Designing a minibinder against the chaperone modulatory protein CbpM

The target is CbpM from Gammaproteobacteria, or possibly one domain of it: MTEHYFKLSLTDICVAVRLPEAVFVELVQHDIVRPLGAEPAQWVFDTSMLAIAQRAARLHRDLELDWAAVAIVEKLIEQREQLQSENQLLRQQLDRFLDESRNF

The starting binder is a helical protein of 93 residues: HDEEESEESEERFRRVARITLRFVRRIRELLREGTAEGAEAAEELFDQLLQFLQREKNQAEPSDEERYKRLFILGVRLLNMDDEEFERFLRRA

The two are predicted to dock like this:
Amino acid sequence: MTEHYFKLSLTDICVAVRLPEAVFVELVQHDIVRPLGAEPAQWVFDTSMLAIAQRAARLHRDLELDWAAVAIVEKLIEQREQLQSENQLLRQQLDRFLDESRNF
Amino acid sequence: HDEEESEESEERFRRVARITLRFVRRIRELLREGTAEGAEAAEELFDQLLQFLQREKNQAEPSDEERYKRLFILGVRLLNMDDEEFERFLRRA
């Protein structure tokens, strides 16, 4: 059976983002990514989690933020993206309403 | 005889690897700009690289799946190297 997305183990993702496994476990403990599986040896990551982990690793390395600070930044990014999406939806709804009112 | 299919599979893999390296070089250039615009472009290009590699993996023989995964992991690792380490890697390849 062929998988549509890459599935990554803890070892795979740590090699990719260049973090020791013990350090990456801290990243998971701070809820920055949430892999499937009960124990580290069983964890499965997908490509979206890799993208988050890569950004988190850069924030930690380049800005010298501890993992608690990185978790806050990641949460803020998520909230900003959600607000931007809601703003776009509301703008589209307003534009449709205004278009309808002009037809009178 | 399976040698022709193996040669085609190998040629395809090498092409995908060259394209991956081209993506990596371009993403590194964009990140080096140090601007918000460069970082945004780099994220878009990384998404394109990811979609490209997933498509190529899905079209490849099941026996090739593991080496496409390793190529993906390597590509991301190359993005996380500093310039000195990256150049050292390229000299060995």

The binder's second and third helices lie against a largely nonpolar patch formed by target F6, L8, V15, A16, T47 and L50. At its edges, binder K69 pairs with target D12, and binder E85 with target R18. All structures and outcomes here are computed rather than measured, and may be mistaken. Each round makes substitutions in the parent sequence, the best binder so far, and only an improvement replaces it.

What do R25E and K57E do together? Predicted affinity falls sharply, and the model cannot place the binder reliably. Binder R25 has no lasting target contact, whereas K57 in helix 2 rests on target F6. That makes K57E the likelier cause, though the two are not separated.

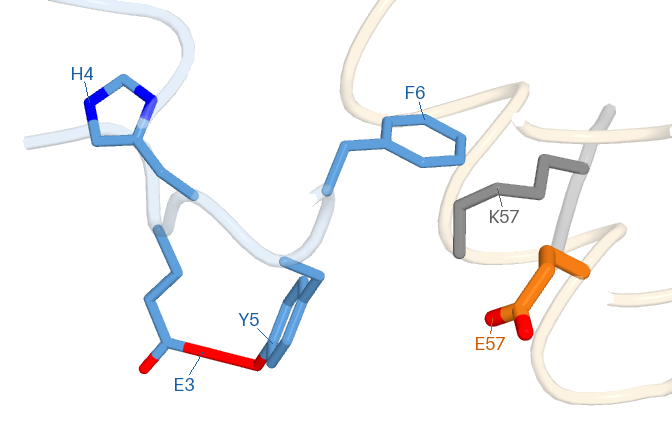
K57E beside target E3, H4, Y5 and F6, with the old side chain gray, the new one orange and target residues blue. Throughout, dashed lines are the polar contacts of just the one model drawn; only those that persist from model to model count as bonds in the text.

How does K57G fare alone? It ranks higher and becomes the parent sequence. Glycine only grazes target F6, and binder L53 and Q54 also ease away from that ring. Binder L50 moves from target T47 to A51, binder F46 meets target Q54, and binder Q54 hydrogen-bonds to target T47. Removing the long side chain may let helix 2 settle differently.

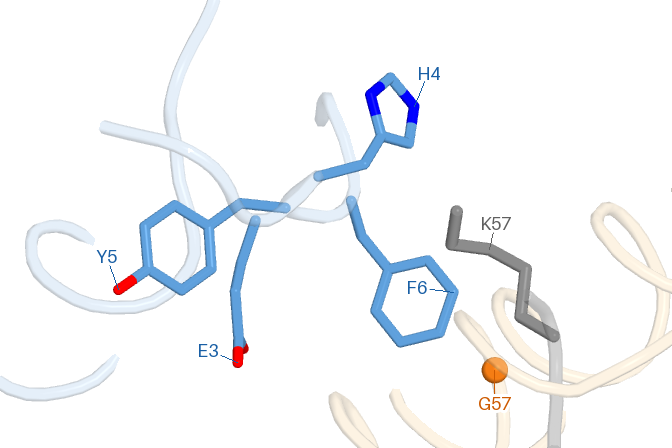
K57G beside target E3, H4, Y5 and F6.

What follows from R77F with L79N, both in helix 3? A large predicted loss. Phenylalanine still lies against target R18, but the backbone hydrogen bond from position 77 to target A16 is gone. N79 gives up leucine's faint contact with target Q54, and binder N80 leaves target V17. Either substitution could be unsettling this end of the helix.

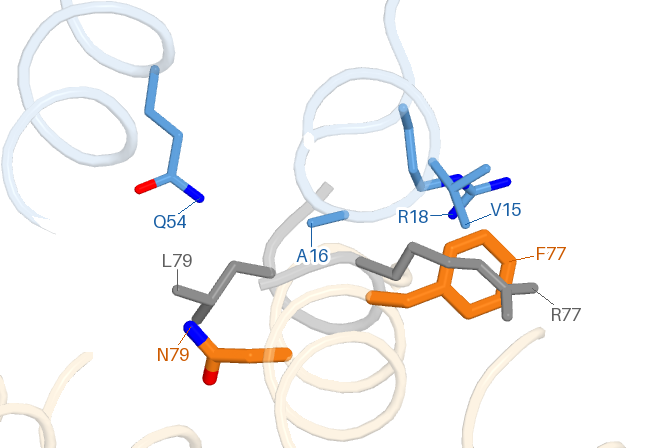
R77F and L79N with target V15, A16, R18 and Q54.

And if R77F is paired with E85Q? The variant ranks far lower, with no dependable bound arrangement. In the parent sequence, both R77 and E85, the latter on helix 4, engage target R18. Glutamine lacks the charge for a salt bridge, but its effect cannot be separated from phenylalanine's.

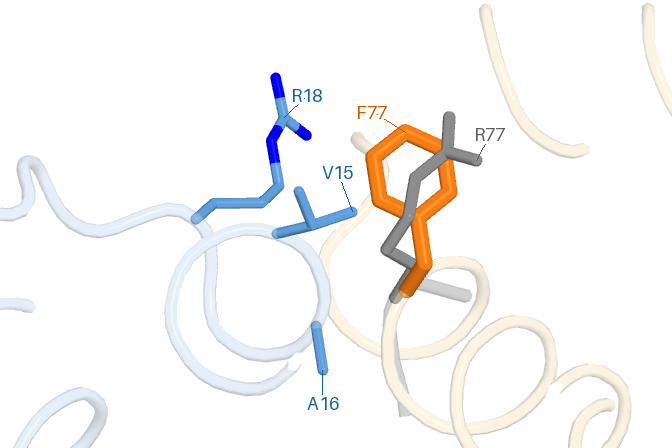
R77F with target V15, A16 and R18.

What happens with F72E and E85D? By the model, binding becomes much less likely, and no convincing complex forms. Binder F72 in helix 3 sits among target F6, T47 and L50, where burying a carboxylate is probably costly. Aspartate at 85 keeps the charge but has less reach toward target R18.

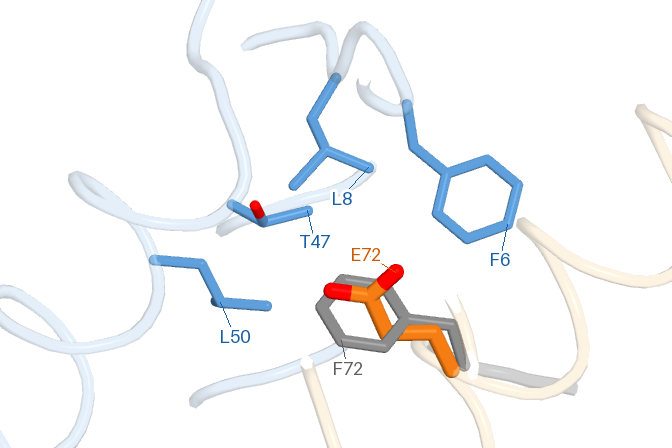
F72E, laid onto the parent's pose, with target F6, L8, T47 and L50.

How do E40K and F46Y, both in helix 2, compare with the parent sequence? They make a much poorer predicted binder. Position 40 has no stable target contact before or after. Tyrosine keeps phenylalanine's contact with target A51 but loses target Q54, and binder L50 shifts back to target T47. The added hydroxyl may fit poorly, or the charge reversal may act at a distance.

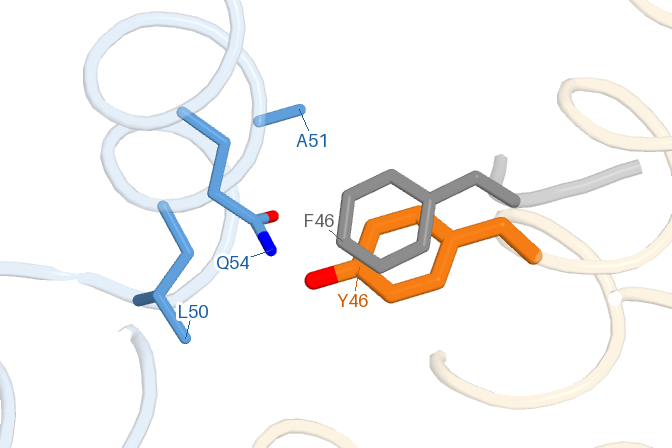
F46Y with target L50, A51 and Q54.

What about F46L with R77N? Predicted affinity rises, and both are carried forward. Leucine only brushes target Q54, where phenylalanine covered both it and target A51. Asparagine keeps the backbone bond to target A16 and adds hydrogen bonds to target R18 and the V15 backbone. It also removes a positive charge beside that arginine, which plausibly helps, though neither substitution is isolated.

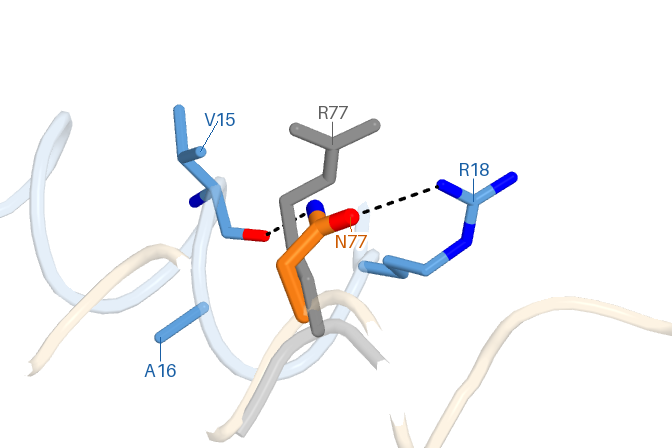
R77N with target V15, A16 and R18.

Where do L31E and Q54D leave the design? It ranks higher, giving a new parent sequence. In helix 1, E31 keeps leucine's contact with target R58 and adds a salt bridge. In helix 2, D54 trades a hydrogen bond to the target T2 backbone for bonds to target H4 and the backbone of Y5 and F6, while keeping one to target T47. Both acids find suitable partners, so either may contribute.

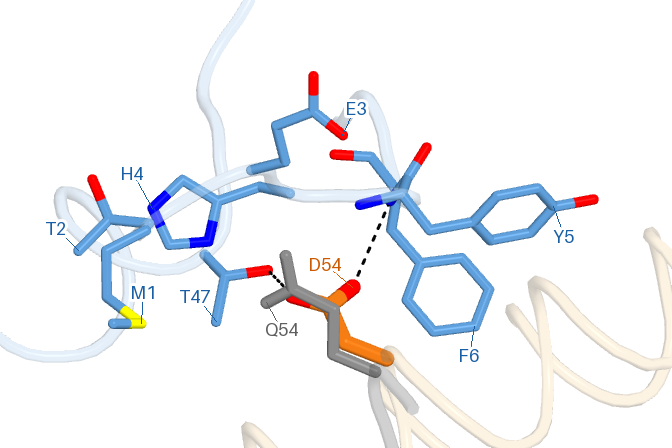
Q54D with target M1, T2, E3, H4, Y5, F6 and T47.

What is the effect of L53F with E85K? Predicted affinity falls steeply. Lysine turns the salt bridge with target R18 into a meeting of like charges, a likely penalty. Phenylalanine at 53 in helix 2 merely skims target Y5 and F6, adding little over leucine, and binder D54 loses its bond to the target F6 backbone.

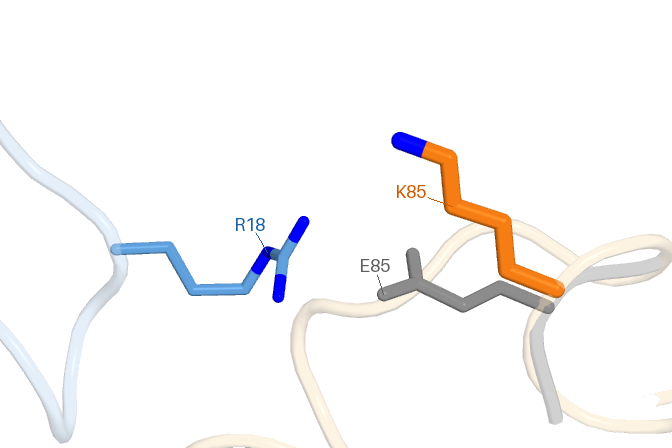
E85K with target R18.

How does N77A alone turn out? It ranks about level, so N77 stays. Alanine loses the hydrogen bonds to target V15 and R18, but keeps the backbone bond to target A16 and nestles against that residue. Asparagine's side-chain bonds thus appear dispensable, perhaps offset by alanine's preference for helices.

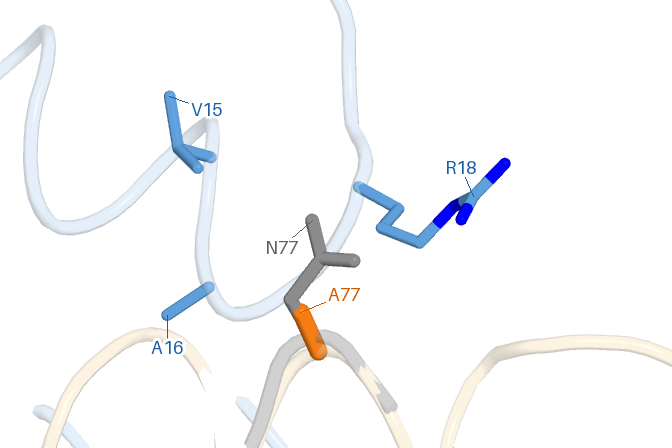
N77A with target V15, A16 and R18.

What comes of D47E with F72W? The design ranks far lower. Position 47 in helix 2 loses only a glancing contact with target A51. Tryptophan keeps phenylalanine's partners and reaches target A16, yet binder E31 parts from target R58 and binder L46 from target Q54. The larger ring may prop the surfaces apart.

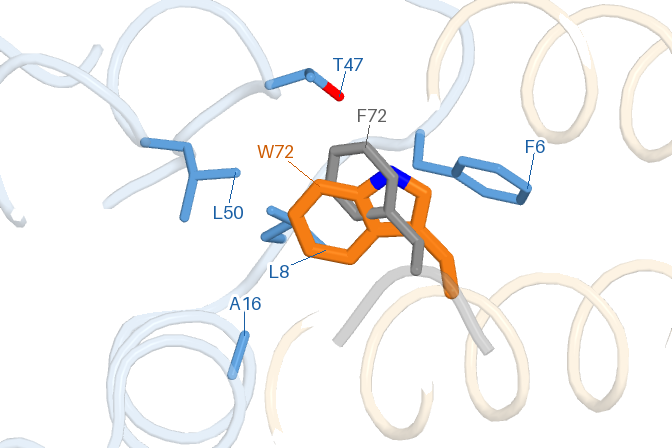
F72W with target F6, L8, A16, T47 and L50.

What if L53F comes with E85R? This is a predicted loss, though milder than with lysine. Arginine likewise replaces the salt bridge with a positive charge near target R18, and binder F53 hardly reaches target F6. Repulsion fits both rounds, but the contacts do not explain the difference in size.

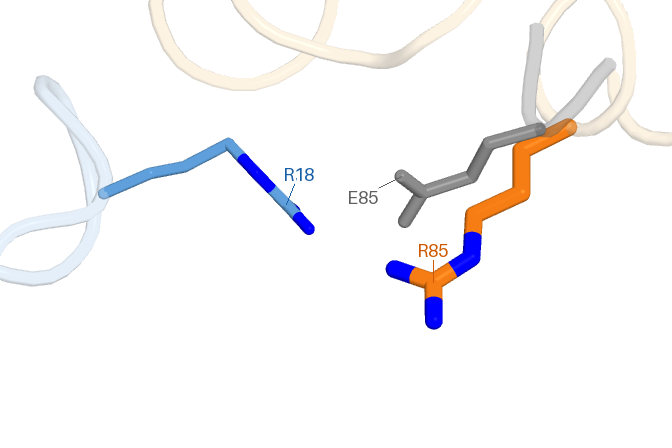
E85R with target R18.

What does E43D do in helix 2? Predicted affinity is essentially unchanged, and the parent sequence stands. The shorter acid loses its salt bridge to target R55, while binder E40 gains one to target R80. The two changes may roughly cancel.

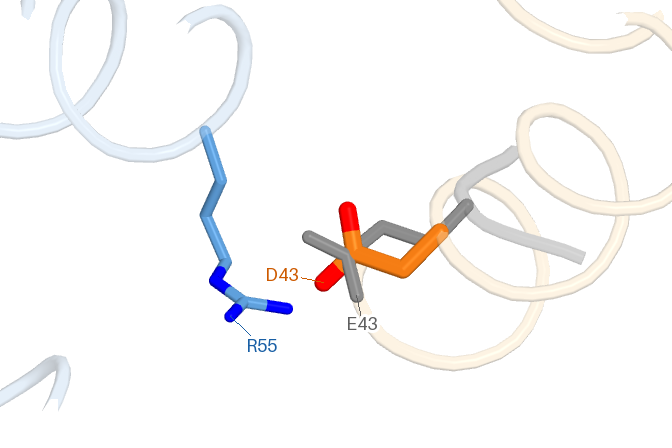
E43D with target R55.

How does N77D fare with E85S? It is a far poorer predicted binder. The salt bridge to target R18 moves from binder position 85 to 77, but position 77 loses its bonds to the target V15 and A16 backbone, and serine finds no lasting partner. Binder D54 also lets go of the target Y5 and F6 backbone. The relocated charge apparently does not make up for these losses.

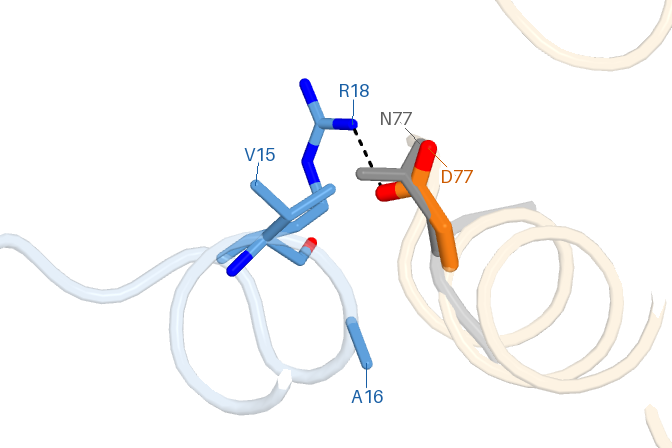
N77D with target V15, A16 and R18.

What does F72W do by itself? Predicted affinity falls heavily, so tryptophan is enough to cause a loss without D47E. It again adds target A16 to its neighbours, while binder E31, E43 and L46 lose interactions with target R58, R55 and Q54, respectively. Extra bulk here seems to cost fit elsewhere.

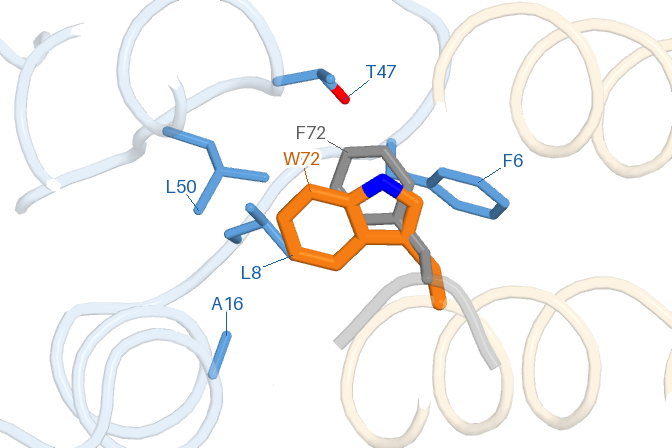
F72W with target F6, L8, A16, T47 and L50.

And E43D with F72I? The pair gives a predicted gain and enters the parent sequence. Isoleucine touches target F6 and T47 but gives up target L8 and L50. Binder L46 now reaches target A51, binder L50 meets target L50, and binder E40 pairs with target R80, although D43 lacks the bridge to target R55 and binder D54 and N77 shed some hydrogen bonds. Since E43D alone is neutral, F72I probably drives the gain, alone or in concert with it, perhaps by letting helix 2 sit closer.

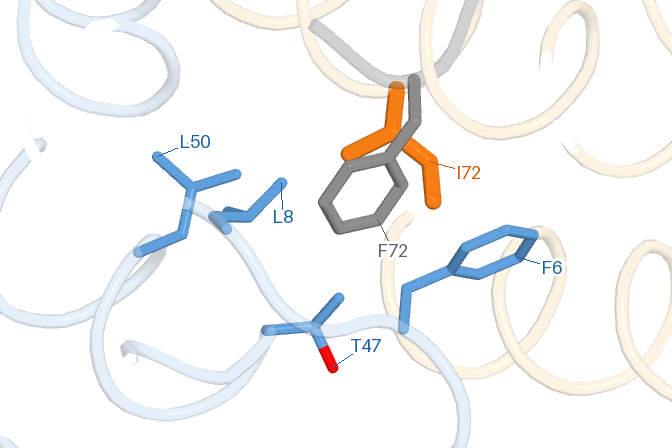
F72I with target F6, L8, T47 and L50.

Where do E31Q and I73V rank? About even with the parent sequence, so neither is kept. Glutamine holds target R58 through a hydrogen bond instead of a salt bridge. Valine in helix 3 loses target L8 but retains target D12, V15 and A16. Each seems to preserve enough of the original interaction.

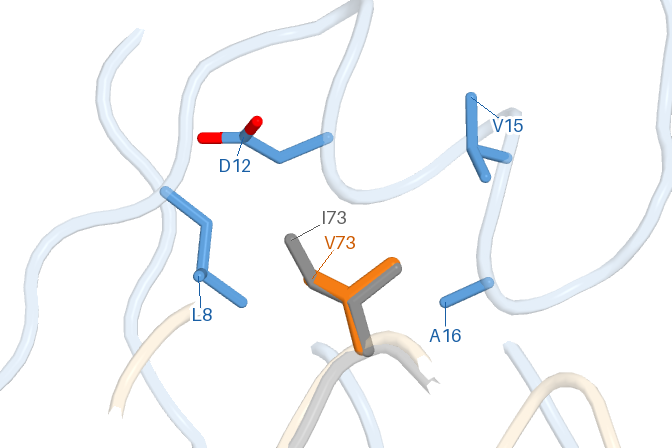
I73V with target L8, D12, V15 and A16.

What results from K69T with I72E? The variant is much less likely to bind, by the model, and its placement is uncertain. Binder K69 in helix 3 lies along target F6 and L8, bonds to the target K7 backbone and pairs with target D12. Threonine has neither that reach nor that charge, and glutamate again puts an acid at a nonpolar spot. Both could contribute.

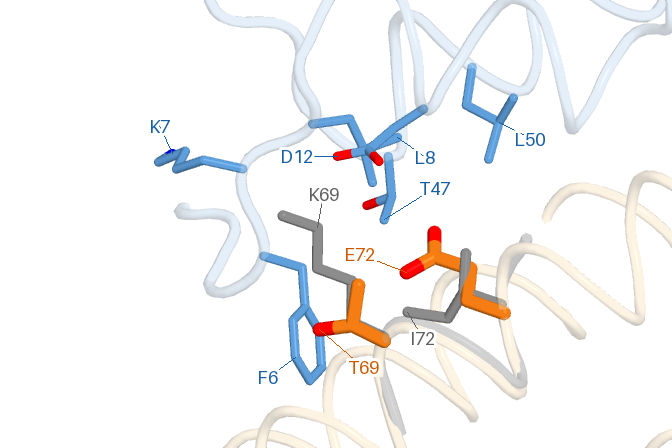
K69T and I72E, laid onto the parent's pose, with target F6, K7, L8, D12, T47 and L50.

How do E31R and K69Y perform? They bring a large predicted loss, with no trustworthy complex to inspect. Arginine would face target R58 with a like charge, and tyrosine cannot replace lysine's salt bridge to target D12. Their separate costs are unknown.

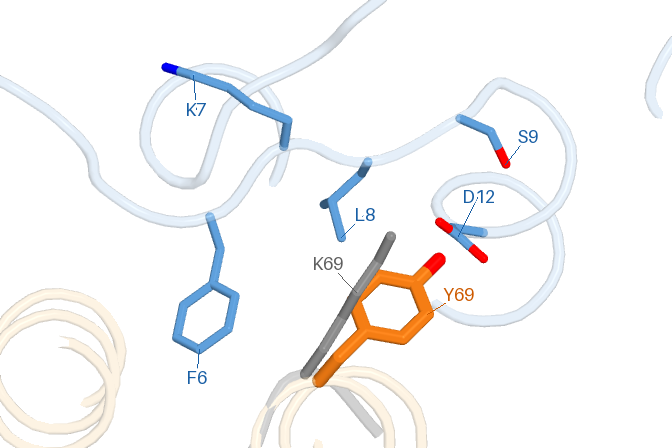
K69Y, laid onto the parent's pose, with target F6, K7, L8, S9 and D12.

The best design ranks far above the start and carries L31E, E43D, F46L, Q54D, K57G, F72I and R77N: HDEEESEESEERFRRVARITLRFVRRIRELEREGTAEGAEAADELLDQLLQFLDREGNQAEPSDEERYKRLIILGVNLLNMDDEEFERFLRRA

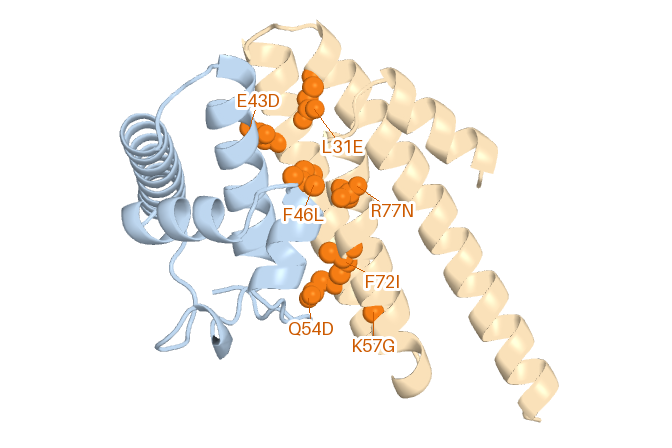
The final complex, with the target pale blue, the binder pale orange and side chains that differ from the start as orange spheres.

The predictions favor a nonpolar centre of moderately sized side chains: binder L46, L50, I72, I73 and V76 against target F6, L8, V15, A16, T47, L50 and A51. Binder position 72 suits isoleucine and accepts phenylalanine, while tryptophan is disfavored even alone and both glutamate variants fare badly. Glycine is preferred to lysine at binder position 57.

Around that centre, they favor matching polar groups on the binder: lysine at 69 for target D12 and the K7 backbone, aspartate at 54 for the target Y5 and F6 backbone, and glutamate at 85 for target R18. Binder E31, E40 and D43 face target R58, R80 and R55, with glutamine apparently tolerated at 31. Binder position 77 does well with asparagine or alanine, both of which keep the backbone bond to target A16.

On the evidence of paired substitutions only, the predictions argue against replacing binder K69 or E85, placing phenylalanine or aspartate at 77, and pointing positive charges at the target's arginines.